Q: The target is endoribonuclease YbeY from an unclassified Hydrogenobaculum.

Target sequence: MNKINLKTYKKLEIPKELKYLLKKRANHTLKFFGFKNSMLDIYITDDEEIKHLNSTYRQKDKPTDVLSFNINENIGNIYYLGEIVISYDTALKQAIEYGVSLEQELTRLLVHGIVHLIGYDHETSLEDEKTFFEKQESALAMFN

Starting binder sequence: DKELEELFKKAKNDLKEVAKNPKDGEELFEKFKEIFRELAKNVEDFELLHTELGDFFPAFREVLFEFRDRNR

Here is the predicted structure of the unmutated complex.
């Protein structure tokens, strides 16, 4: 059984049903990729916090919509993937820009982050970029 | 469990010591992962440890913010 922990920045008011849906979809995505006894942390925050994390950790220039902190270690019987940090503010802006619901955009960012945690525990290359996109789209198809 | 609490407390202190002379944010994260690995070697019940992990990532993020402020 996979374990999904979702925390939000205390000043954000995110509907409980949306948080529950994201946890379910994270678990379904992990199961799609063959994970059964894994753990994932999700932290949803605002643009200011994720920008600070991005500038310090990644040295800027990357989009600030999602960050992944890979642990990828076994702890007892649990495989700990790490933490995904999502900007709620950017997700809302991108949902409007792309003409999709906030729920759809948050799901896309969540799946994107999970594929990072799974794929980035190995290597980064131009060929991996194609594979990344294919895996992301395959997982997203479950939710439409 | 007192032994888990002491291990977690030591891990937080080790992270703070590493942060005193960091070169960059990637170095801090690699040291964080080393400390996490050492903690994981001593834990058989990850669900019990998981209650304390909320402190682990917030503590790392605090170190990242402190590092950024020093390099302004």
């Amino acid at each position: 059984m996979n374990k999904i922990n979702l925390k939000t920045y205390k000043k954000l008011e995110i509907p409980k049903e949306l948080k529950y849906l994201l946890k379910k979809r994270a678990n379904h995505t992990l199961k799609f990729f063959g994970f059964k006894n894994s753990m994932l942390d999700i932290y949803i925050t605002d643009d200011e916090e994720i920008k600070h994390l991005n500038s310090t950790y990644r040295q800027k220039d990357k989009p600030t919509d999602v960050l992944s902190f890979n642990i990828n270690e076994n702890i007892g019987n649990i495989y700990y993937l790490g933490e995904i940090v999502i900007s709620y503010d950017t997700a809302l802006k991108q949902a409007i820009e792309y003409g999709v619901s906030l729920e759809q955009e948050l799901t896309r960012l969540l799946v994107h982050g999970i594929v990072h945690l799974i794929g980035y525990d190995h290597e980064t290359s131009l060929e991996d970029e194609k594979t990344f996109f294919e895996k992301q789209e395959s997982a997203l198809a479950m939710f439409n | 469990d007192k032994e888990l609490e002491e291990l977690f407390k030591k891990a937080k202190n080790d992270l703070k010591e590493v942060a005193k002379n960091p070169k960059d944010g990637e170095e801090l994260f690699e040291k964080f992962k080393e400390i996490f690995r050492e903690l994981a070697k001593n834990v058989e019940d990850f669900e019990l440890l998981h209650t304390e992990l909320g402190d682990f990532f917030p503590a790392f993020r605090e170190v990242l913010f402190e590092f950024r402020d020093r390099n302004r």

All structures and binding effects here are computed, not measured.

I'm thinking about valine 43 to glutamine with phenylalanine 57 to histidine in the binder. Worth it?

A: Probably not; binding is predicted to fall. Both substitutions add polarity, in a loop and in helix 3 respectively. Neither this variant nor the start docks convincingly, so contacts cannot explain the drop. The start remains the parent sequence.

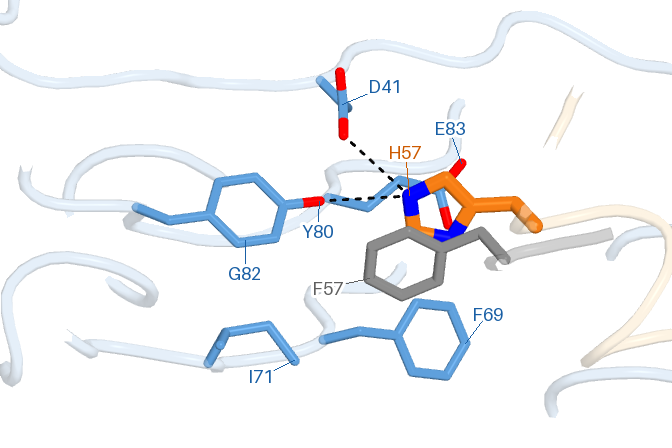
Phenylalanine 57 to histidine near target Phe69, Ile71 and Tyr80, with the old side chain gray, the new one orange and target residues blue. Only one of the repeated predictions is pictured each time, with dashes for its possible hydrogen bonds; the text goes by what most predictions agree on, which may be fewer bonds.

Q: Does the arginine 37 to lysine variant represent an improvement?

A: No; predicted binding is about the same. Lys37, in helix 2, keeps the positive charge and forms a salt bridge with target Glu73, but the original arginine has no reliable placement for comparison. The substitution is not kept.

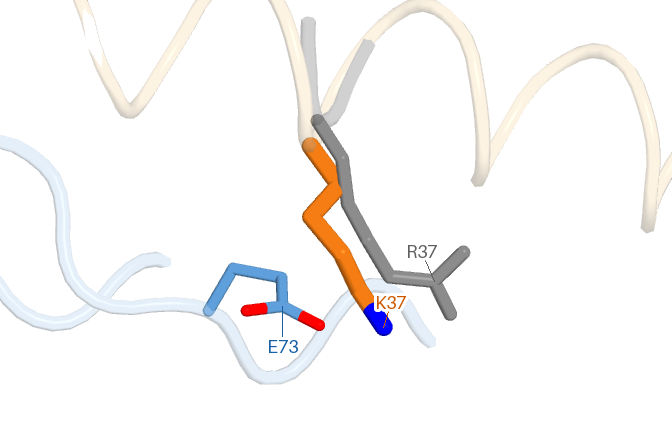
Arginine 37 to lysine beside target Glu73.

Q: Is binding gained or reduced with phenylalanine 46 to tryptophan plus histidine 50 to glutamine?

A: Gained, by prediction. Where the docking was uncertain, helix 3 now rests Trp46 on target Ile78, while Gln50 lies against target Lys3, Asn5 and Met39 and hydrogen-bonds to Asn5. A larger ring and a flexible amide may both suit these strands. The pair enters the parent sequence.

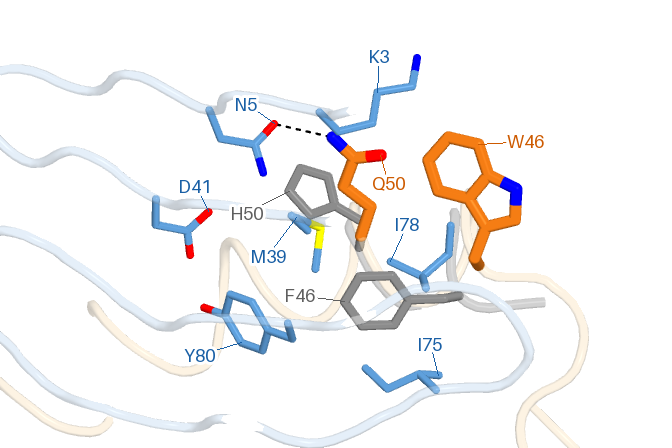
Phenylalanine 46 to tryptophan and histidine 50 to glutamine, with target Lys3, Asn5, Met39 and Ile78.

Q: Comment on whether phenylalanine 60 to methionine with arginine 68 to tyrosine favours binding.

A: The pair is predicted to disfavour it. In the parent's helix 3, Phe60 grazes target Phe69, and Arg68 brushes target Ser55 and Thr56. The variant has no dependable placement, and such light contacts do little to explain why. Both substitutions are set aside.

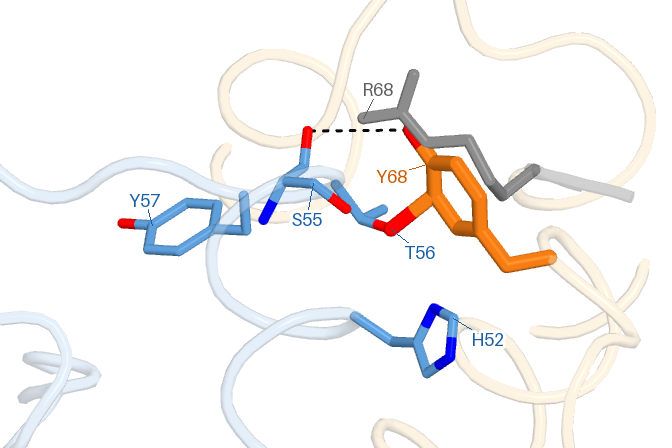
Arginine 68 to tyrosine near target His52, Ser55, Thr56 and Tyr57.

Q: Does the binder hold on more tightly with phenylalanine 36 to leucine, glycine 54 to serine and arginine 68 to tyrosine?

A: Seemingly yes, with a large predicted gain. Leu36, in helix 2, keeps the ring's contacts with target Ile75 and Tyr80 but gives up Ile71. Ser54 retains a backbone hydrogen bond to target Lys7 and adds contact with Asn5; replacing glycine may also steady helix 3. Tyr68 settles against target Thr56. No substitution earns the credit alone, and all three carry forward.

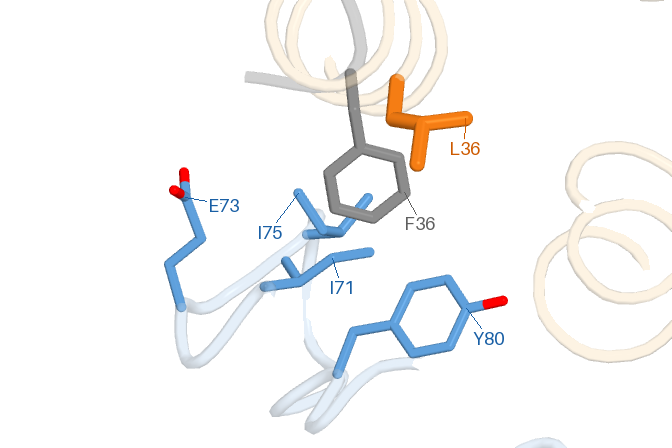
Phenylalanine 36 to leucine, with target Ile71, Ile75 and Tyr80.

Q: Does glutamine 50 to aspartate make this a better binder?

A: No, a much worse one in the prediction. Gln50 reaches target Lys3 and Ile78, whereas the shorter Asp50 reaches only Lys3. Even beside a lysine, negative charge apparently cannot make up for the lost reach. Glutamine stays.

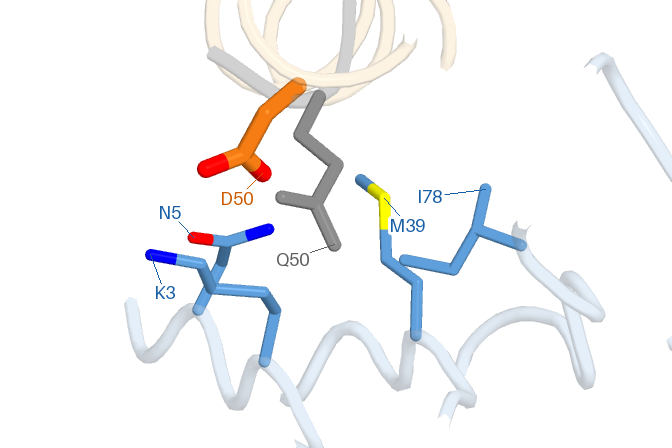
Glutamine 50 to aspartate, with target Lys3 and Ile78.

Q: Are phenylalanine 57 to leucine, phenylalanine 67 to leucine and tyrosine 68 to tryptophan worth making together?

A: Probably not; a steep fall in binding is predicted. The binder's Phe57 spans target Asp41, Phe69, Ile71, Tyr80, Gly82 and Glu83, and leucine loses Asp41, Phe69 and Ile71. Leu67 lies against target Thr56, which Trp68 leaves for His52. Underfilling the space at 57 is a plausible cause, though this step cannot isolate it. The parent sequence stands.

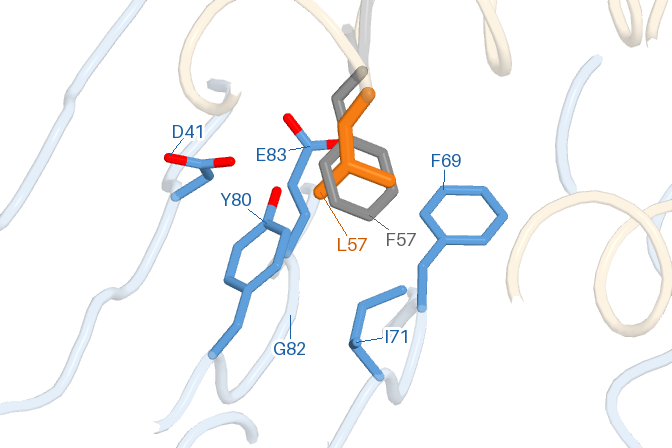
Phenylalanine 57 to leucine among target Asp41, Phe69, Ile71 and Tyr80.

Q: Is the phenylalanine 32 to histidine variant an improvement?

A: No, a large predicted regression, with no reliable docking left. Phe32 only skims target Ile71, so its contacts hardly account for this. Perhaps the hydrophobic ring helps hold helix 2 in place within the binder. It is retained.

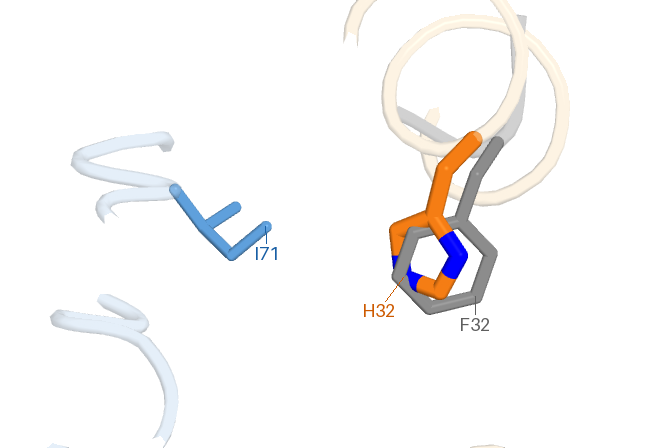
Phenylalanine 32 to histidine beside target Ile71.

Q: Is binding gained or reduced with phenylalanine 32 to tyrosine, leucine 49 to valine and phenylalanine 57 to glutamate?

A: Sharply reduced, according to the prediction, and the docking again becomes uncertain. Tyrosine adds a hydroxyl near target Ile71, and valine shortens a side chain that rested on target Ile78. Glutamate would put negative charge among hydrophobic residues and near target Asp41 and Glu83. Any of these could contribute; none is kept.

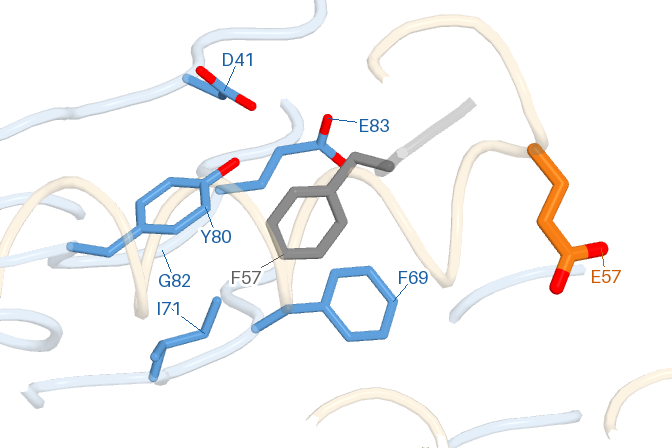
Phenylalanine 57 to glutamate, laid onto the earlier design's pose, with target Asp41, Phe69, Tyr80 and Glu83.

Q: Comment on how glutamate 26 to glutamine with leucine 64 to methionine affects binding.

A: The pair favours it in the model. Glu26, in helix 2, hardly meets target Tyr57; Gln26 lies against it and hydrogen-bonds to its backbone, where an amide can donate as a carboxylate cannot. The longer Met64 adds that tyrosine to leucine's contacts with target Thr56 and Phe69. The binder's Gly25 also gains a backbone hydrogen bond with target Thr56. Both substitutions join the parent sequence.

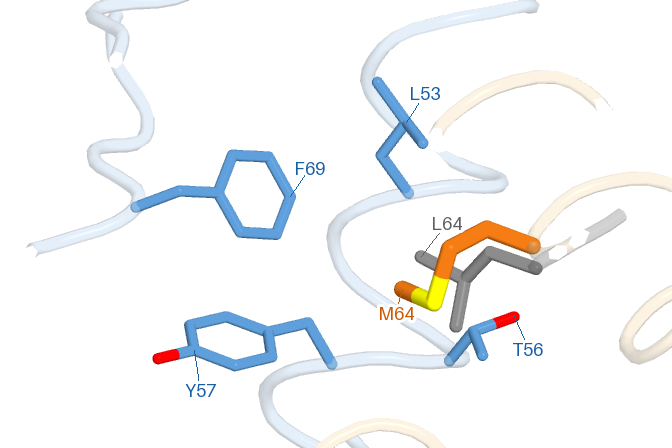
Leucine 64 to methionine, with target Thr56, Tyr57 and Phe69.

Q: Does the alanine 40 to glycine variant grip the target more tightly?

A: Seemingly yes; binding is predicted to improve. Ala40, in helix 2, presses on target Ile75, while Gly40 only brushes Ile75 and Gly76. The binder's Leu49 gains contact with target Ile78, so removing the methyl may let neighbouring residues settle better. Glycine carries forward.

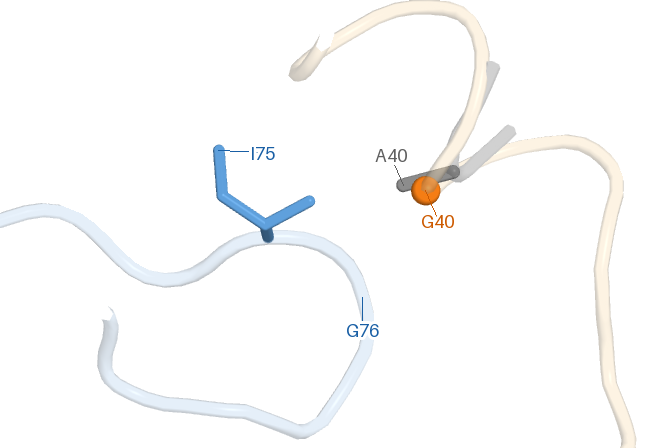
Alanine 40 to glycine beside target Ile75 and Gly76.

Q: Do leucine 53 to methionine, serine 54 to proline and phenylalanine 57 to methionine make a better binder?

A: No, a far worse one by prediction. The binder's Leu53 sits on target Met39, Ile75 and Tyr80, but Met53 finds no lasting contact. Pro54 loses target Asn5 and the hydrogen bond to Lys7, and proline may distort helix 3. Met57 keeps only target Asp41 and Tyr80. All three are dropped.

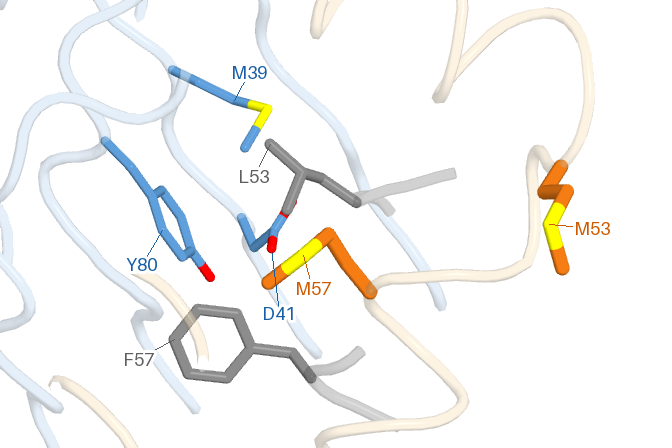
Leucine 53 and phenylalanine 57 to methionine, with the old binder laid onto the new pose, near target Met39, Asp41 and Tyr80.

Q: What about phenylalanine 57 to methionine alone? Worth it?

A: Probably not; weaker binding is expected. Methionine touches target Phe69 and Glu83 but loses Asp41, Ile71, Tyr80 and Gly82. This step isolates the position and suggests that being hydrophobic is not enough: the broad, flat ring seems to matter. Phe57 stays.

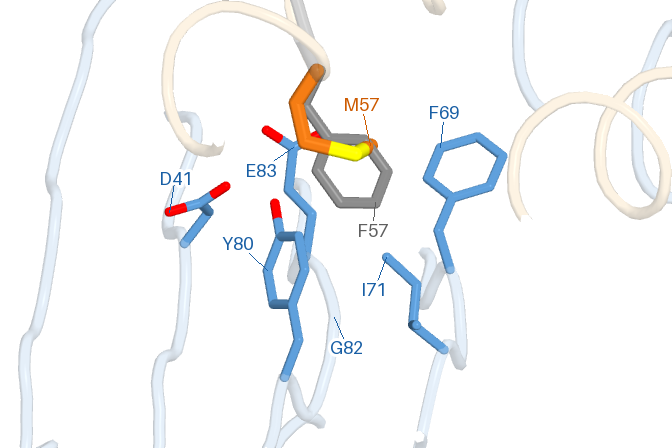
Phenylalanine 57 to methionine among target Phe69, Ile71, Tyr80 and Glu83.

Q: Does combining phenylalanine 29 to methionine, phenylalanine 57 to methionine and methionine 64 to valine represent an improvement?

A: No, a large regression is predicted. Met29, in helix 2, keeps target Tyr57, Phe69 and Ile71 but loses Asn70. Met57 reaches only target Tyr80 and Glu83. Val64 touches target Leu53 and Thr56 but falls short of Tyr57 and Phe69, and the binder's Gln26 loses its hydrogen bond. Thinner packing around the target's aromatic rings probably compounds the cost of Met57. The parent sequence is unchanged.

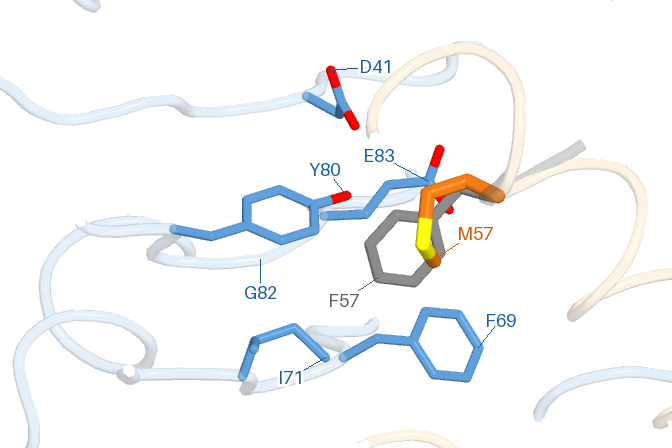
Phenylalanine 57 to methionine, with target Asp41, Phe69, Tyr80 and Glu83.

Q: Is binding gained or reduced with tryptophan 46 to lysine, threonine 51 to glutamate and phenylalanine 67 to leucine?

A: Gained, in the prediction. Lys46 lies along target Asn77 and Ile78 as tryptophan did, Leu67 still meets target Thr56, and neither residue at 51 makes steady contact. The additions are elsewhere: the binder's Glu44 forms a backbone hydrogen bond to target Asn77, and its Arg61 meets target Glu83. The benefit may be indirect, with no single substitution clearly responsible. All three are adopted.

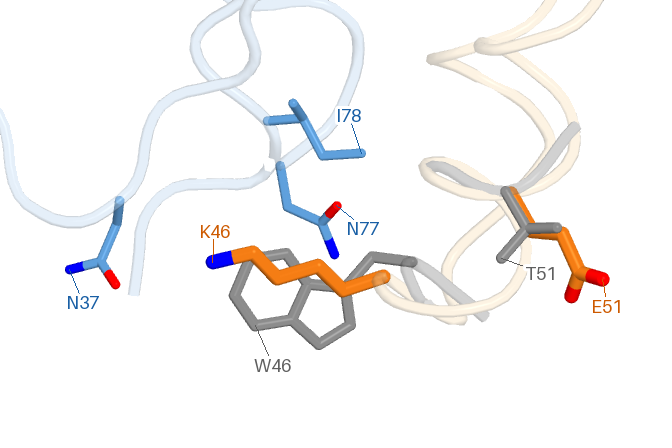
Tryptophan 46 to lysine and threonine 51 to glutamate, with target Asn37, Asn77 and Ile78.

Q: Comment on whether leucine 48 to aspartate with phenylalanine 65 to leucine favours or disfavours binding.

A: It does neither; predicted binding is about level. Position 48 has no steady target contact either way, and Leu65 covers target Glu49, His52 and Leu53 as the ring did. The binder's Ser54 gains hydrogen bonds to target Lys7 and Asp41, while its Glu44 and Lys46 lose target Asn77, changes that may offset each other. The pair is not kept.

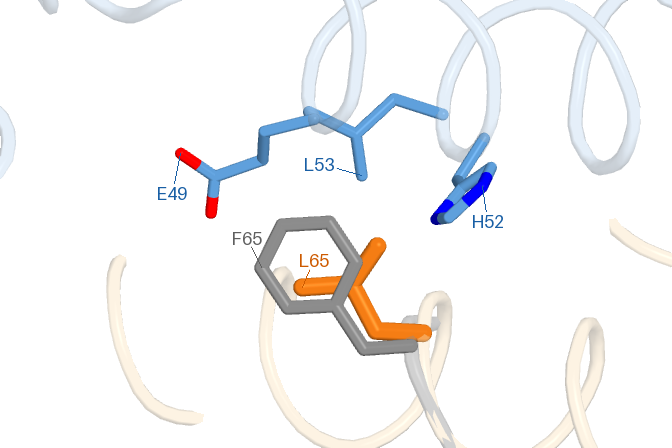
Phenylalanine 65 to leucine, with target Glu49, His52 and Leu53.

Q: Does the leucine 36 to glutamine variant hold on more tightly?

A: Seemingly not; its predicted grip loosens. Gln36 keeps target Tyr80 but loses Ile75, whose hydrocarbon side chain probably suits leucine better than an amide. The binder's Arg37 and Arg61 also lose contact with target Glu73 and Glu83, despite new hydrogen bonds from Ser54. Leucine stays.

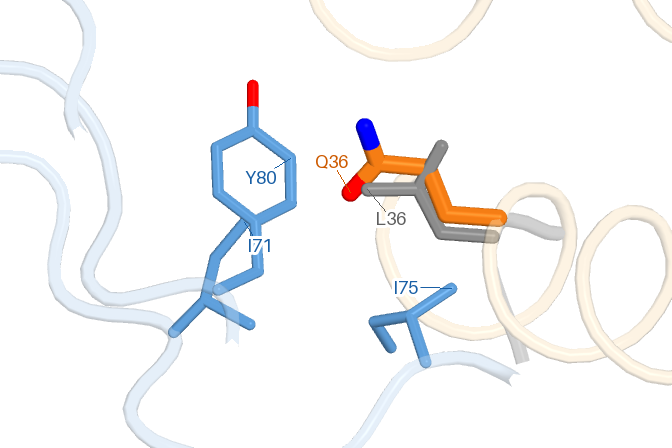
Leucine 36 to glutamine, with target Ile71, Ile75 and Tyr80.

Q: Which design comes out best, and what does this target want?

A: The best is the parent sequence that took on Lys46, Glu51 and Leu67. It is predicted to bind far better than the start, with a confidently modelled interface.

Final binder sequence: DKELEELFKKAKNDLKEVAKNPKDGQELFEKFKEILRELGKNVEDKELLQEELSDFFPAFREVMFELYDRNR

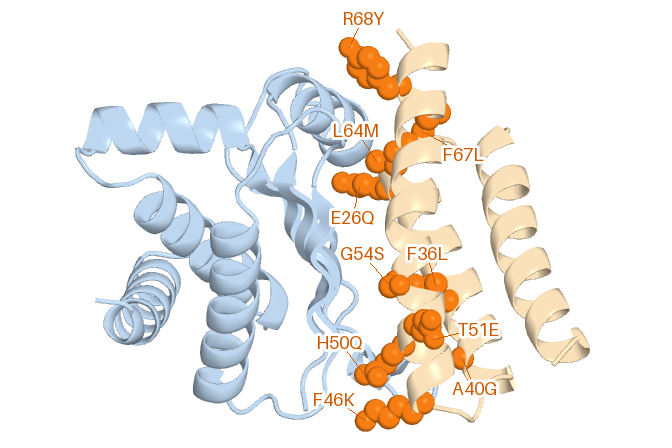
The whole final complex, with the target pale blue, the binder pale orange and side chains that differ from the start as orange spheres.

The predictions favour a hydrophobic centre built from helices 2 and 3. The binder needs a broad ring at 57, where phenylalanine sits among target Phe69, Ile71 and Tyr80. Its Phe29 and long Met64 cover target Tyr57 and Phe69, while its Leu36 and Leu53 cover target Ile75 and Tyr80.

Around that centre, the favoured design has glutamine at 26 for the backbone of target Tyr57, glutamine at 50 to reach target Lys3 and Ile78, and small residues at 40 and 54. Its Arg37 and Arg61 form salt bridges with target Glu73 and Glu83. Positions 46, 65 and 67 appear to manage without aromatic rings.

The predictions argue against replacing Phe57 and against histidine at 32, glutamine at 36 or aspartate at 50. Proline at 54 and valine at 64 also look unwise, though each appears only alongside other substitutions.